# Side-chain recognition between a minibinder and a tail assembly chaperone

The target is a tail assembly chaperone, or possibly one domain of it. Its binding site combines helices bearing nonpolar patches, flanked by charged residues, with strands and neighboring loops.

Target sequence: MDFNAKYNSRAAAEAGAPMQILDPITGEPIMDGDKPCRVIVRGVASKSMQAKLRAKQKAAMMSKKAKGDDEEDEARVMEDVHMQLIEGAAPFVVGFENVERDGKPATVDDVEWFLDLTFPEMGVKEDKDGNTITDKDGSPVFEMKNSPFARQIGEFAGKQANFLGNAKSG

Starting minibinder, 85 residues: SFEFPPDLSNRQKMIIIAIIELVQFIFNVGLPINENFFPPEVQEYLTSALERLRERNRKRGIPEGTFTDEDQQELKDFLVELARR

In silico complex, binder last:
């Protein structure tokens, strides 16, 4: 048994592993016919990823603006969270399988486009008259709105088991 | 699965969910909290809380990067309490 091939999670994390893309609403695999749509994702154990993450965090801290023009507008907070998710997840992506942009296979140059995708049913649900849909306790029905594919990438990249030799794509 | 007390505004609820989305990602990949992004009270809590949650999960043998349902509930309860002040 070749222990490097089976147990060297850092080498596997560096190469990246295929992540099945899930529909953010239904949780079902996104398919192109019988072909799974996948993102090739580096793991957090990758040395090159660790270096990129630290450099990106340091650069973000160095580019500070004056804090606290107290603009607590929900739209601004949502946009800021969305952009932070995109910026955080983009370095983990090294490729795509069965994902197209405007009829052409997506490449790493399309990562920010891919992560910027949102679905109109995320957020506070409203009926056709603009009234908030509520649950049986009178509370609004809430759904996550920001960069749903970035969240999938983060969960995938953080799990070492996804990068072991027996972690086959399903 | 985000249930909130009825006295919170829709704006507060959406902001809390957005913060949870980002913190979960930060926790999954092991990033430090960006102090420019969060209000000071939230920043102070998150810095302390994430260190405590990572240590608790490590002691319990939970894989690093796992943000458990318990972790999420604790974060939500704090953010709800903060919003009520």

All structures and binding effects described here are predicted by computation, and none has been measured in the laboratory.

The binder lays its first helix across the site, with further contacts from the loops on either side. Each variant is made from, and compared with, the baseline, meaning the best design so far. Changes always refer to binder residues.

## 1. Phe4Leu and Lys13Glu

Together, Phe4Leu and Lys13Glu are computed to be unfavorable. Loop position 4 has no persistent target contact with either side chain, and helix position 13 rests against target Phe142 despite the charge reversal. Farther away, binder Glu21 loses hydrogen bonds to target Asn146 and the Lys145 backbone. The cost may therefore be indirect, and the starting design remains the baseline.

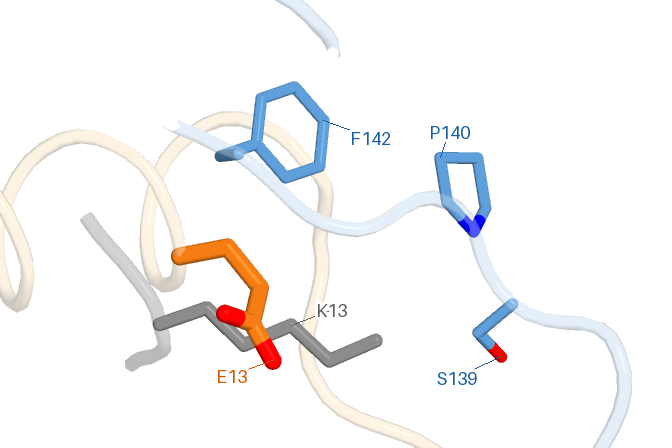
Lys13Glu, with the old side chain in gray, the new one in orange, and target Ser139, Pro140 and Phe142 in blue. In every panel, a dashed line is a polar contact in that particular model; only those that persist from model to model count as bonds in the text.

## 2. Gln24Arg and Asn28Gln

The helix changes Gln24Arg and Asn28Gln are computed to be favorable. Position 24 gives up a hydrogen bond to target Glu155 and brings a positive charge near target Arg151, while position 28 keeps contact with Glu155 but leaves Gly154. These contacts do not explain the gain. The binder also shifts, moving its Ile17 from target Met144 to Met122 and Glu143, which may improve the fit. Both changes enter the baseline.

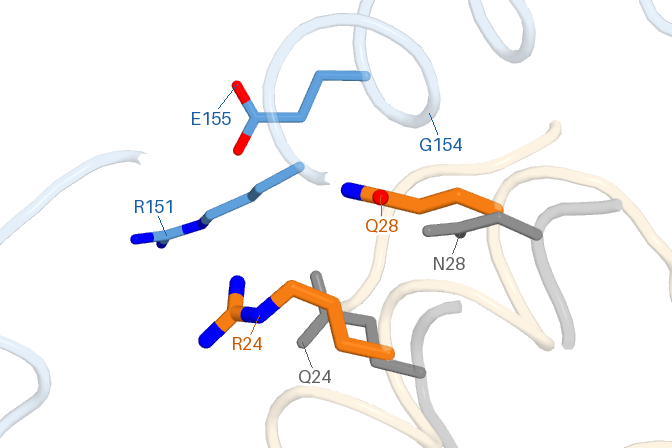
Gln24Arg and Asn28Gln beside target Arg151, Gly154 and Glu155.

## 3. Phe4Met and Ala18Gln

The variant carrying Phe4Met and Ala18Gln is computed to be unfavorable and is set aside. Position 4 loses only a glancing contact with target Asp135. On the helix, Gln18 retains alanine's contact with target Met78 and also reaches Met122. Placing a polar amide among methionines may cost more than the added contact returns, although neither change is isolated.

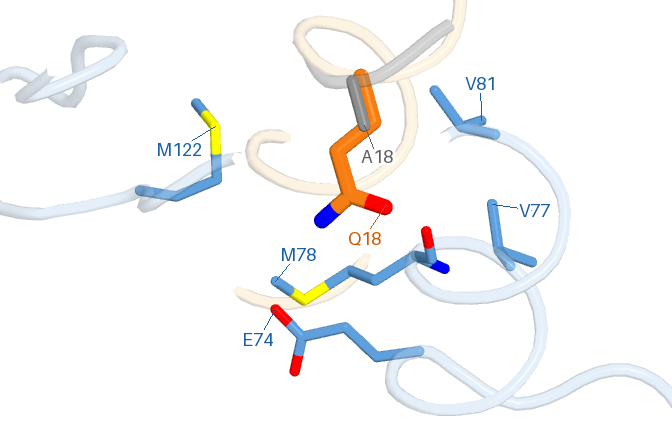
Ala18Gln among target Val77, Met78, Val81 and Met122.

## 4. Phe4Tyr and Phe25Val

Combining Phe4Tyr with Phe25Val is computed to be strongly unfavorable. In the baseline, Phe4 only grazes the target, whereas Phe25 lies against target Leu85, Gly88, Ala89 and Gly154. The variant yields no reliable bound arrangement, so its contacts cannot be read. Loss of the ring at position 25 seems the likelier cause, and neither change is kept.

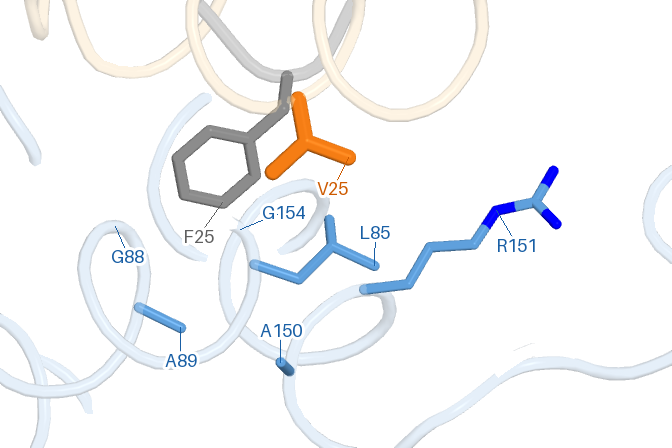
Phe25Val with target Leu85, Gly88, Ala89 and Gly154.

## 5. Asn36Asp

Asn36Asp is computed to be about neutral, leaving the baseline as it is. The loop asparagine hydrogen-bonds to the backbone of target Met61 and contacts Met61 and Lys65, while aspartate merely brushes the stretch from Gln57 to Met62. Binder Arg11 gains a hydrogen bond to the backbone of target Asp69. Either this compensates, or the original contacts contribute little.

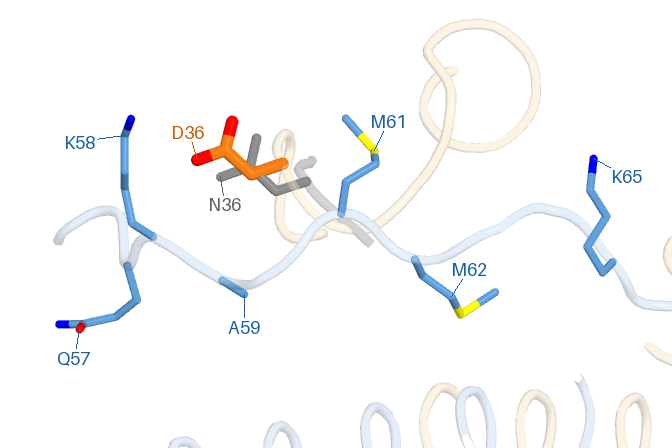
Asn36Asp near target Gln57, Met61, Met62 and Lys65.

## 6. Ala18Ser and Arg24Leu

The pairing of Ala18Ser and Arg24Leu is computed to be unfavorable and is dropped. Leucine replaces the like-charge encounter with target Arg151 by a packing contact, and position 18 moves from target Met78 to Val81. Binder Met14 also trades its contact with target Phe142 for Met78. A hydroxyl in nonpolar surroundings could be costly, but the two effects cannot be separated.

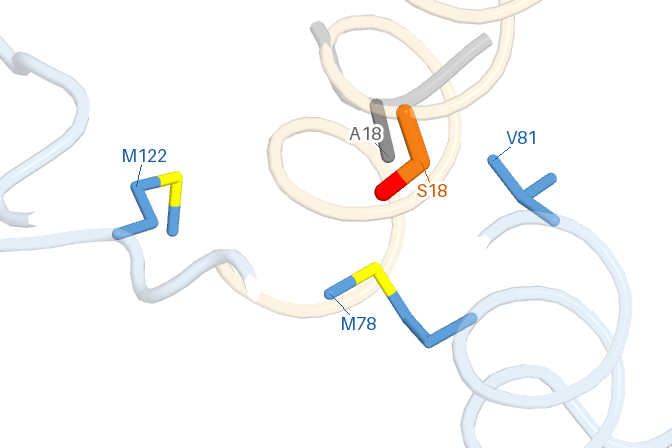
Ala18Ser beside target Met78, Val81 and Met122.

## 7. Val29Tyr

On its own, Val29Tyr is computed to be strongly unfavorable. Valine, near the end of the binder helix, nestles against target Val44, Phe92 and Gly154. With tyrosine, no dependable complex is predicted. The space probably suits a compact nonpolar group and cannot take a long phenolic side chain, so valine stays.

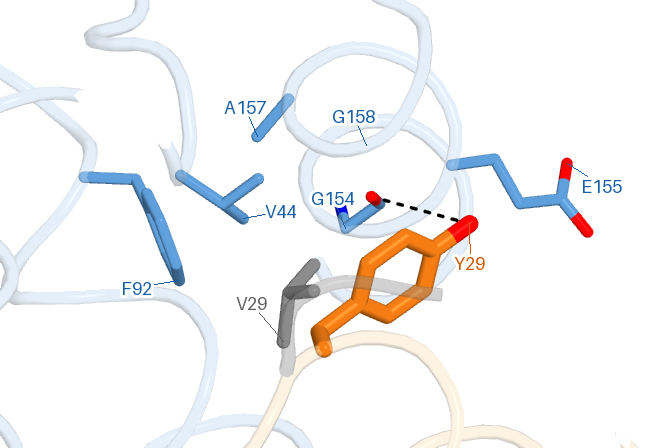
Val29Tyr with target Val44, Phe92 and Gly154.

## 8. Phe37Leu

The loop change Phe37Leu is computed to be unfavorable and is not retained. Phenylalanine lies against target Asp80, whereas leucine contacts target Gln84 instead. Both side chains are hydrophobic, which suggests that the size or flat shape of the ring matters here.

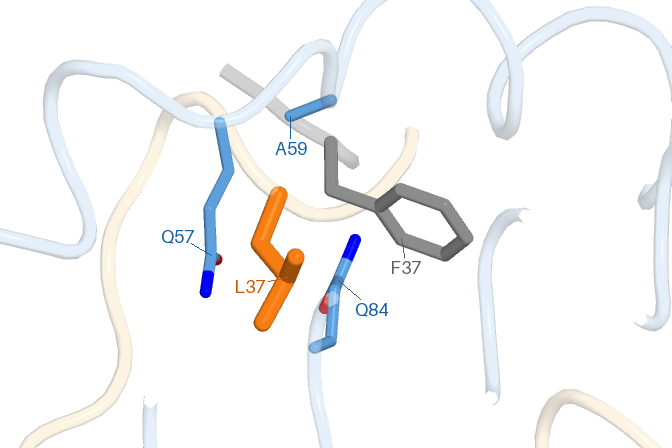
Phe37Leu near target Gln57, Ala59 and Gln84, with the old binder superimposed on the new pose.

## 9. Met14Phe

Met14Phe is computed to be favorable and joins the baseline. This helix position keeps its contacts with target Met122 and Phe142 and adds Glu74 and Gly123. Binder Phe2 also settles against target Phe142 and forms a backbone-to-backbone hydrogen bond with it. A rigid ring plausibly fills the space beside the target strands better than flexible methionine, enough to outweigh the new approach of binder Glu3 to the like-charged target Asp135.

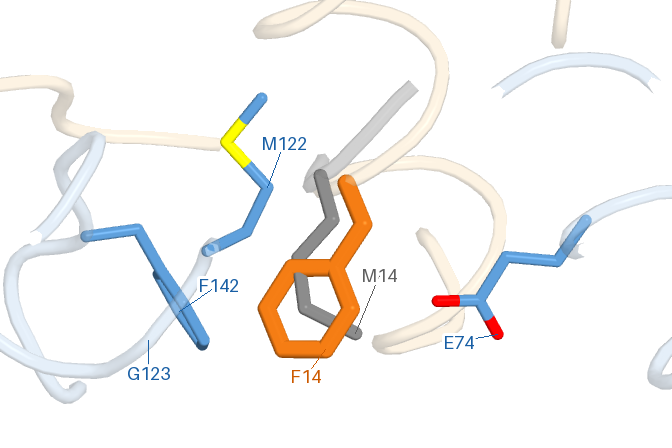
Met14Phe among target Glu74, Met122, Gly123 and Phe142.

## 10. Phe25His

The single change Phe25His is computed to be strongly unfavorable. Histidine touches target Leu85 and hydrogen-bonds to its backbone, but loses Gly88, Ala89 and Gly154. Binder Phe2 releases target Phe142, and new salt bridges elsewhere do not rescue the variant. Glycine and alanine leave a shallow surface that a broad nonpolar ring probably covers better than a smaller, polar one. Phe25 stays.

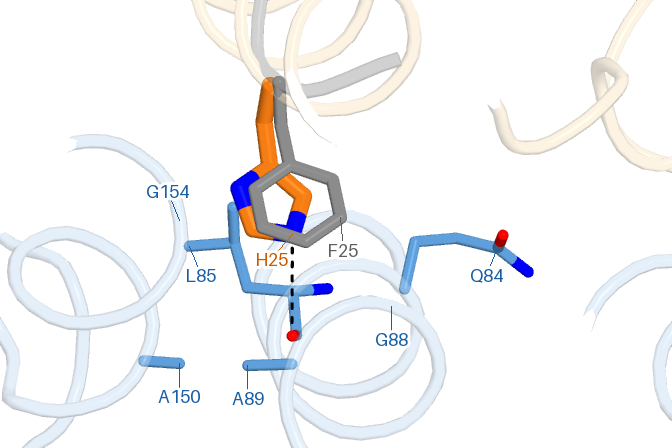
Phe25His beside target Leu85, Gly88, Ala89 and Gly154.

## 11. Phe37Asp

Introducing Phe37Asp is computed to be strongly unfavorable, and the baseline holds. The ring contacts target Asp80 and Gln84, whereas aspartate finds no lasting partner. Binder Arg11 also loses its salt bridge to target Glu71. Besides removing nonpolar surface, the carboxylate may be repelled by Asp80, which would fit a larger penalty than leucine incurs.

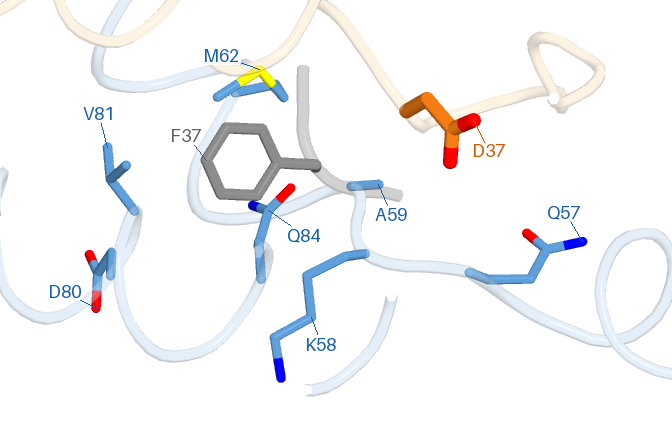
Phe37Asp with target Ala59, Met62, Asp80 and Gln84.

## 12. Leu22Val and Phe37Leu

Leu22Val with Phe37Leu is computed to be unfavorable, and neither is kept. The shorter valine on the helix retains target Val81 and Gln84 but no longer reaches Leu85. Position 37 keeps target Gln84 and loses Asp80. The binder shifts, and its Phe2 and Phe4 leave target Phe142. Since Phe37Leu alone is unfavorable on an earlier baseline, valine's share remains uncertain.

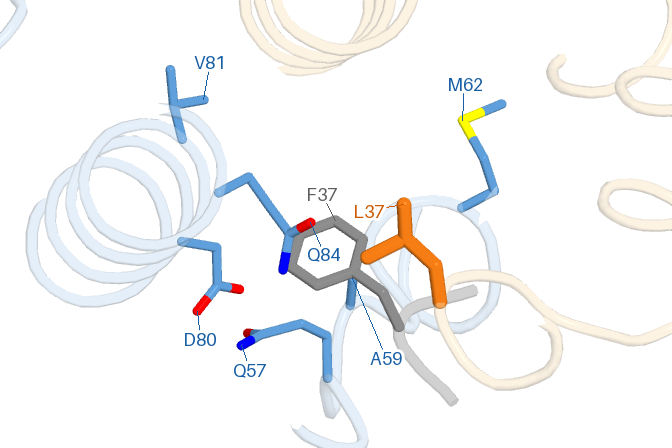
Phe37Leu near target Met62, Asp80, Val81 and Gln84.

## 13. Phe25Leu and Pro39Leu

A variant with Phe25Leu and Pro39Leu is computed to be strongly unfavorable and is discarded. As the binder shifts, position 25 leaves the patch around target Gly88 and Ala89 for Arg151 and Glu155. Loop position 39 has no stable target contact before or after. Losing proline could alter the loop, but the result agrees with the other variants at position 25 in suggesting a need for the phenyl ring.

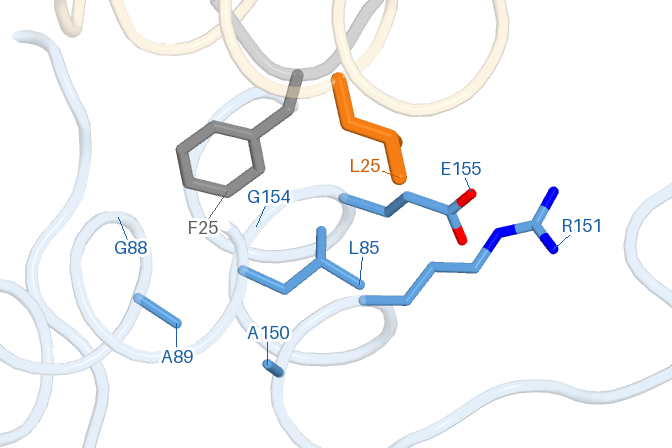
Phe25Leu with target Gly88, Ala89, Arg151 and Glu155.

## 14. Asn34Pro

The loop change Asn34Pro is computed to be favorable and is carried forward. Asparagine hydrogen-bonds to target Gln84, which proline only skims. Elsewhere, binder Ile15 gains contact with target Ala66, and binder Phe38 with target Met62. Proline restricts backbone rotation, so it may hold the binder loop in a shape that complements the target loop, repaying the lost hydrogen bond.

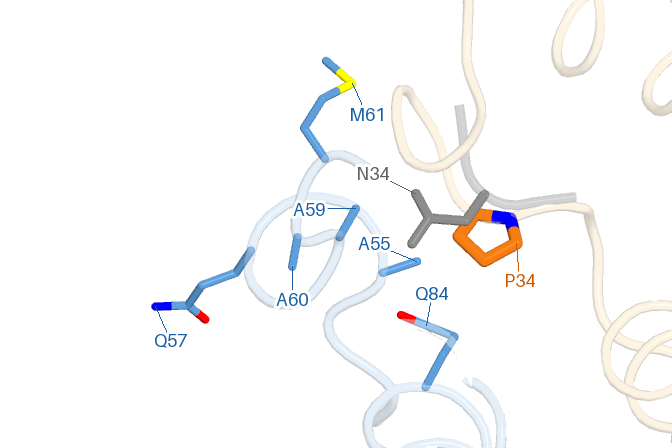
Asn34Pro near target Gln57, Ala59, Met61 and Gln84.

## 15. Phe2Leu and Glu21Asp

Made together, Phe2Leu and Glu21Asp are computed to be unfavorable, so the baseline stands. Position 2 loses both its packing and its backbone hydrogen bond with target Phe142. Aspartate preserves glutamate's contact with target Met144 and salt bridge to Arg151, though the binder shifts. The loosened amino terminus is the more visible loss, but the shorter acid may also pull the helix out of place.

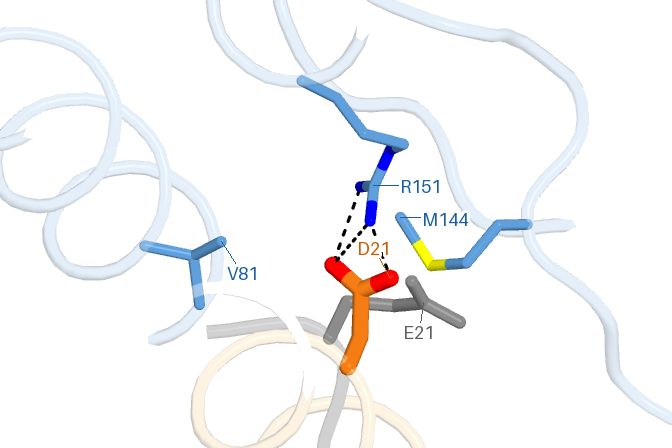
Glu21Asp beside target Val81, Met144 and Arg151.

## 16. Ile15Leu

Ile15Leu is computed to be strongly unfavorable and is not adopted. On the helix, isoleucine contacts target Ala66, Glu74 and Val77; leucine keeps only Val77 and picks up Met62. Binder Phe2 and Phe4 also lose their packing against target Phe142. Isoleucine and leucine are isomers, so the position of the branch probably governs how the helix seats.

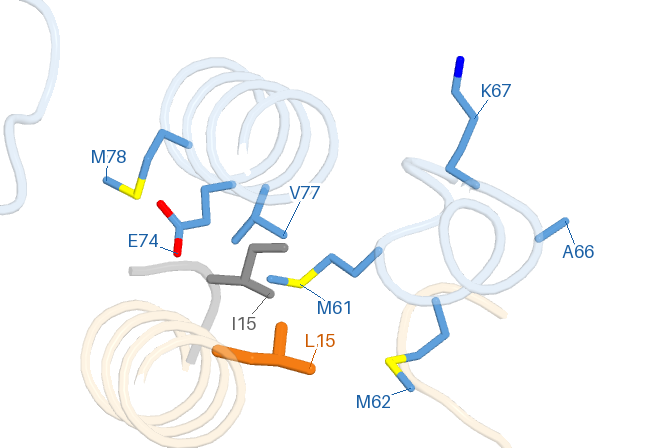
Ile15Leu among target Met62, Ala66, Glu74 and Val77.

## 17. Gln28Tyr

The helix change Gln28Tyr is computed to be unfavorable. Glutamine contacts target Glu155, while tyrosine also spreads over Gly154, Gly158 and Lys159. The contacts offer no explanation for the decline, and show that a wider footprint need not improve predicted binding. Glutamine remains in the baseline.

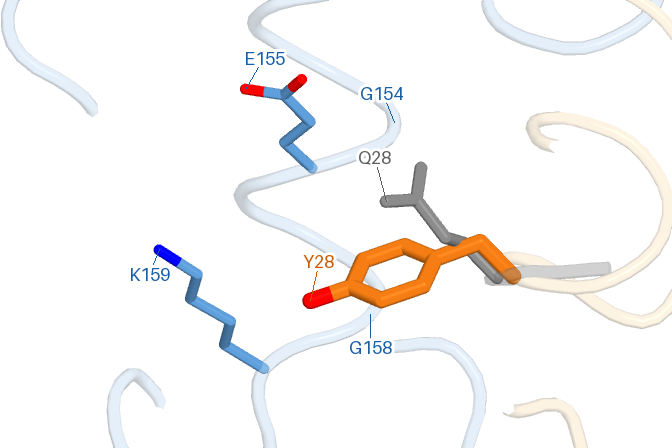
Gln28Tyr alongside target Gly154, Glu155, Gly158 and Lys159.

## 18. Ile19Met

The Ile19Met variant is computed to be strongly unfavorable and is set aside. Isoleucine on the helix rests against target Met62, whereas methionine makes no consistent target contact. Binder Phe2 also loses its packing and hydrogen bond with target Phe142. A compact, branched side chain may support the target loop in a way that a flexible one cannot.

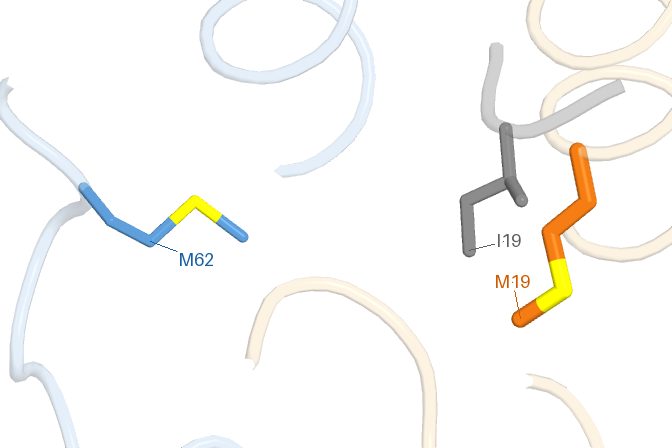
Ile19Met beside target Met62.

## What the target asks of a binder

The best design is variant 14, which carries Met14Phe, Gln24Arg, Asn28Gln and Asn34Pro and is computed to be far more favorable than the start.

Final sequence: SFEFPPDLSNRQKFIIIAIIELVRFIFQVGLPIPENFFPPEVQEYLTSALERLRERNRKRGIPEGTFTDEDQQELKDFLVELARR

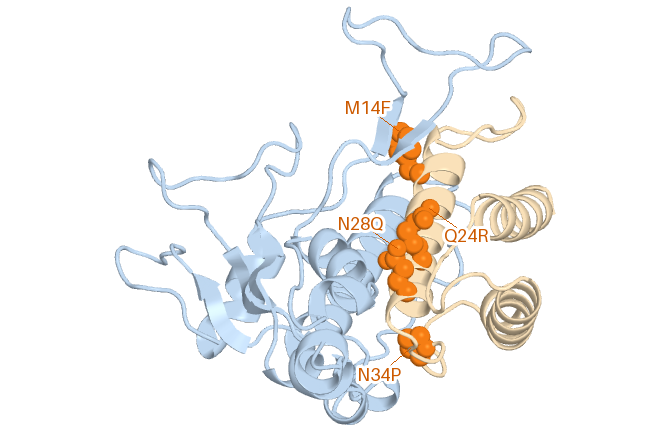
The final complex, with the target in pale blue, the binder in pale orange and the side chains that differ from the start as orange spheres.

The predictions favor a helix with a closely fitted nonpolar face. Binder Phe14 sits by target Met122 and Phe142, and binder Phe25 covers the surface around target Gly88 and Ala89. Branched side chains suit positions 15, 19 and 29, where isoleucine, isoleucine and valine each far outperform the one alternative tried. Binder Ala18, Leu22 and Glu21, which pairs with target Arg151, also appear worth keeping, although that evidence comes from paired changes. Likewise, binder Arg24 and Gln28 are supported only as a pair.

In the binder loops, the predictions favor proline at position 34 and phenylalanine at 37, near target Met62, Asp80 and Gln84. Contact between binder Phe2 and target Phe142 accompanies one improvement and disappears in several unfavorable variants.

They disfavor smaller or polar replacements for the rings at 25 and 37, a bulky ring at 29, altered branching at 15 and 19, and possibly polar groups at 18. Across these variants, the shape of the nonpolar side chains is a better guide to predicted binding than an added hydrogen bond or a broader area of contact.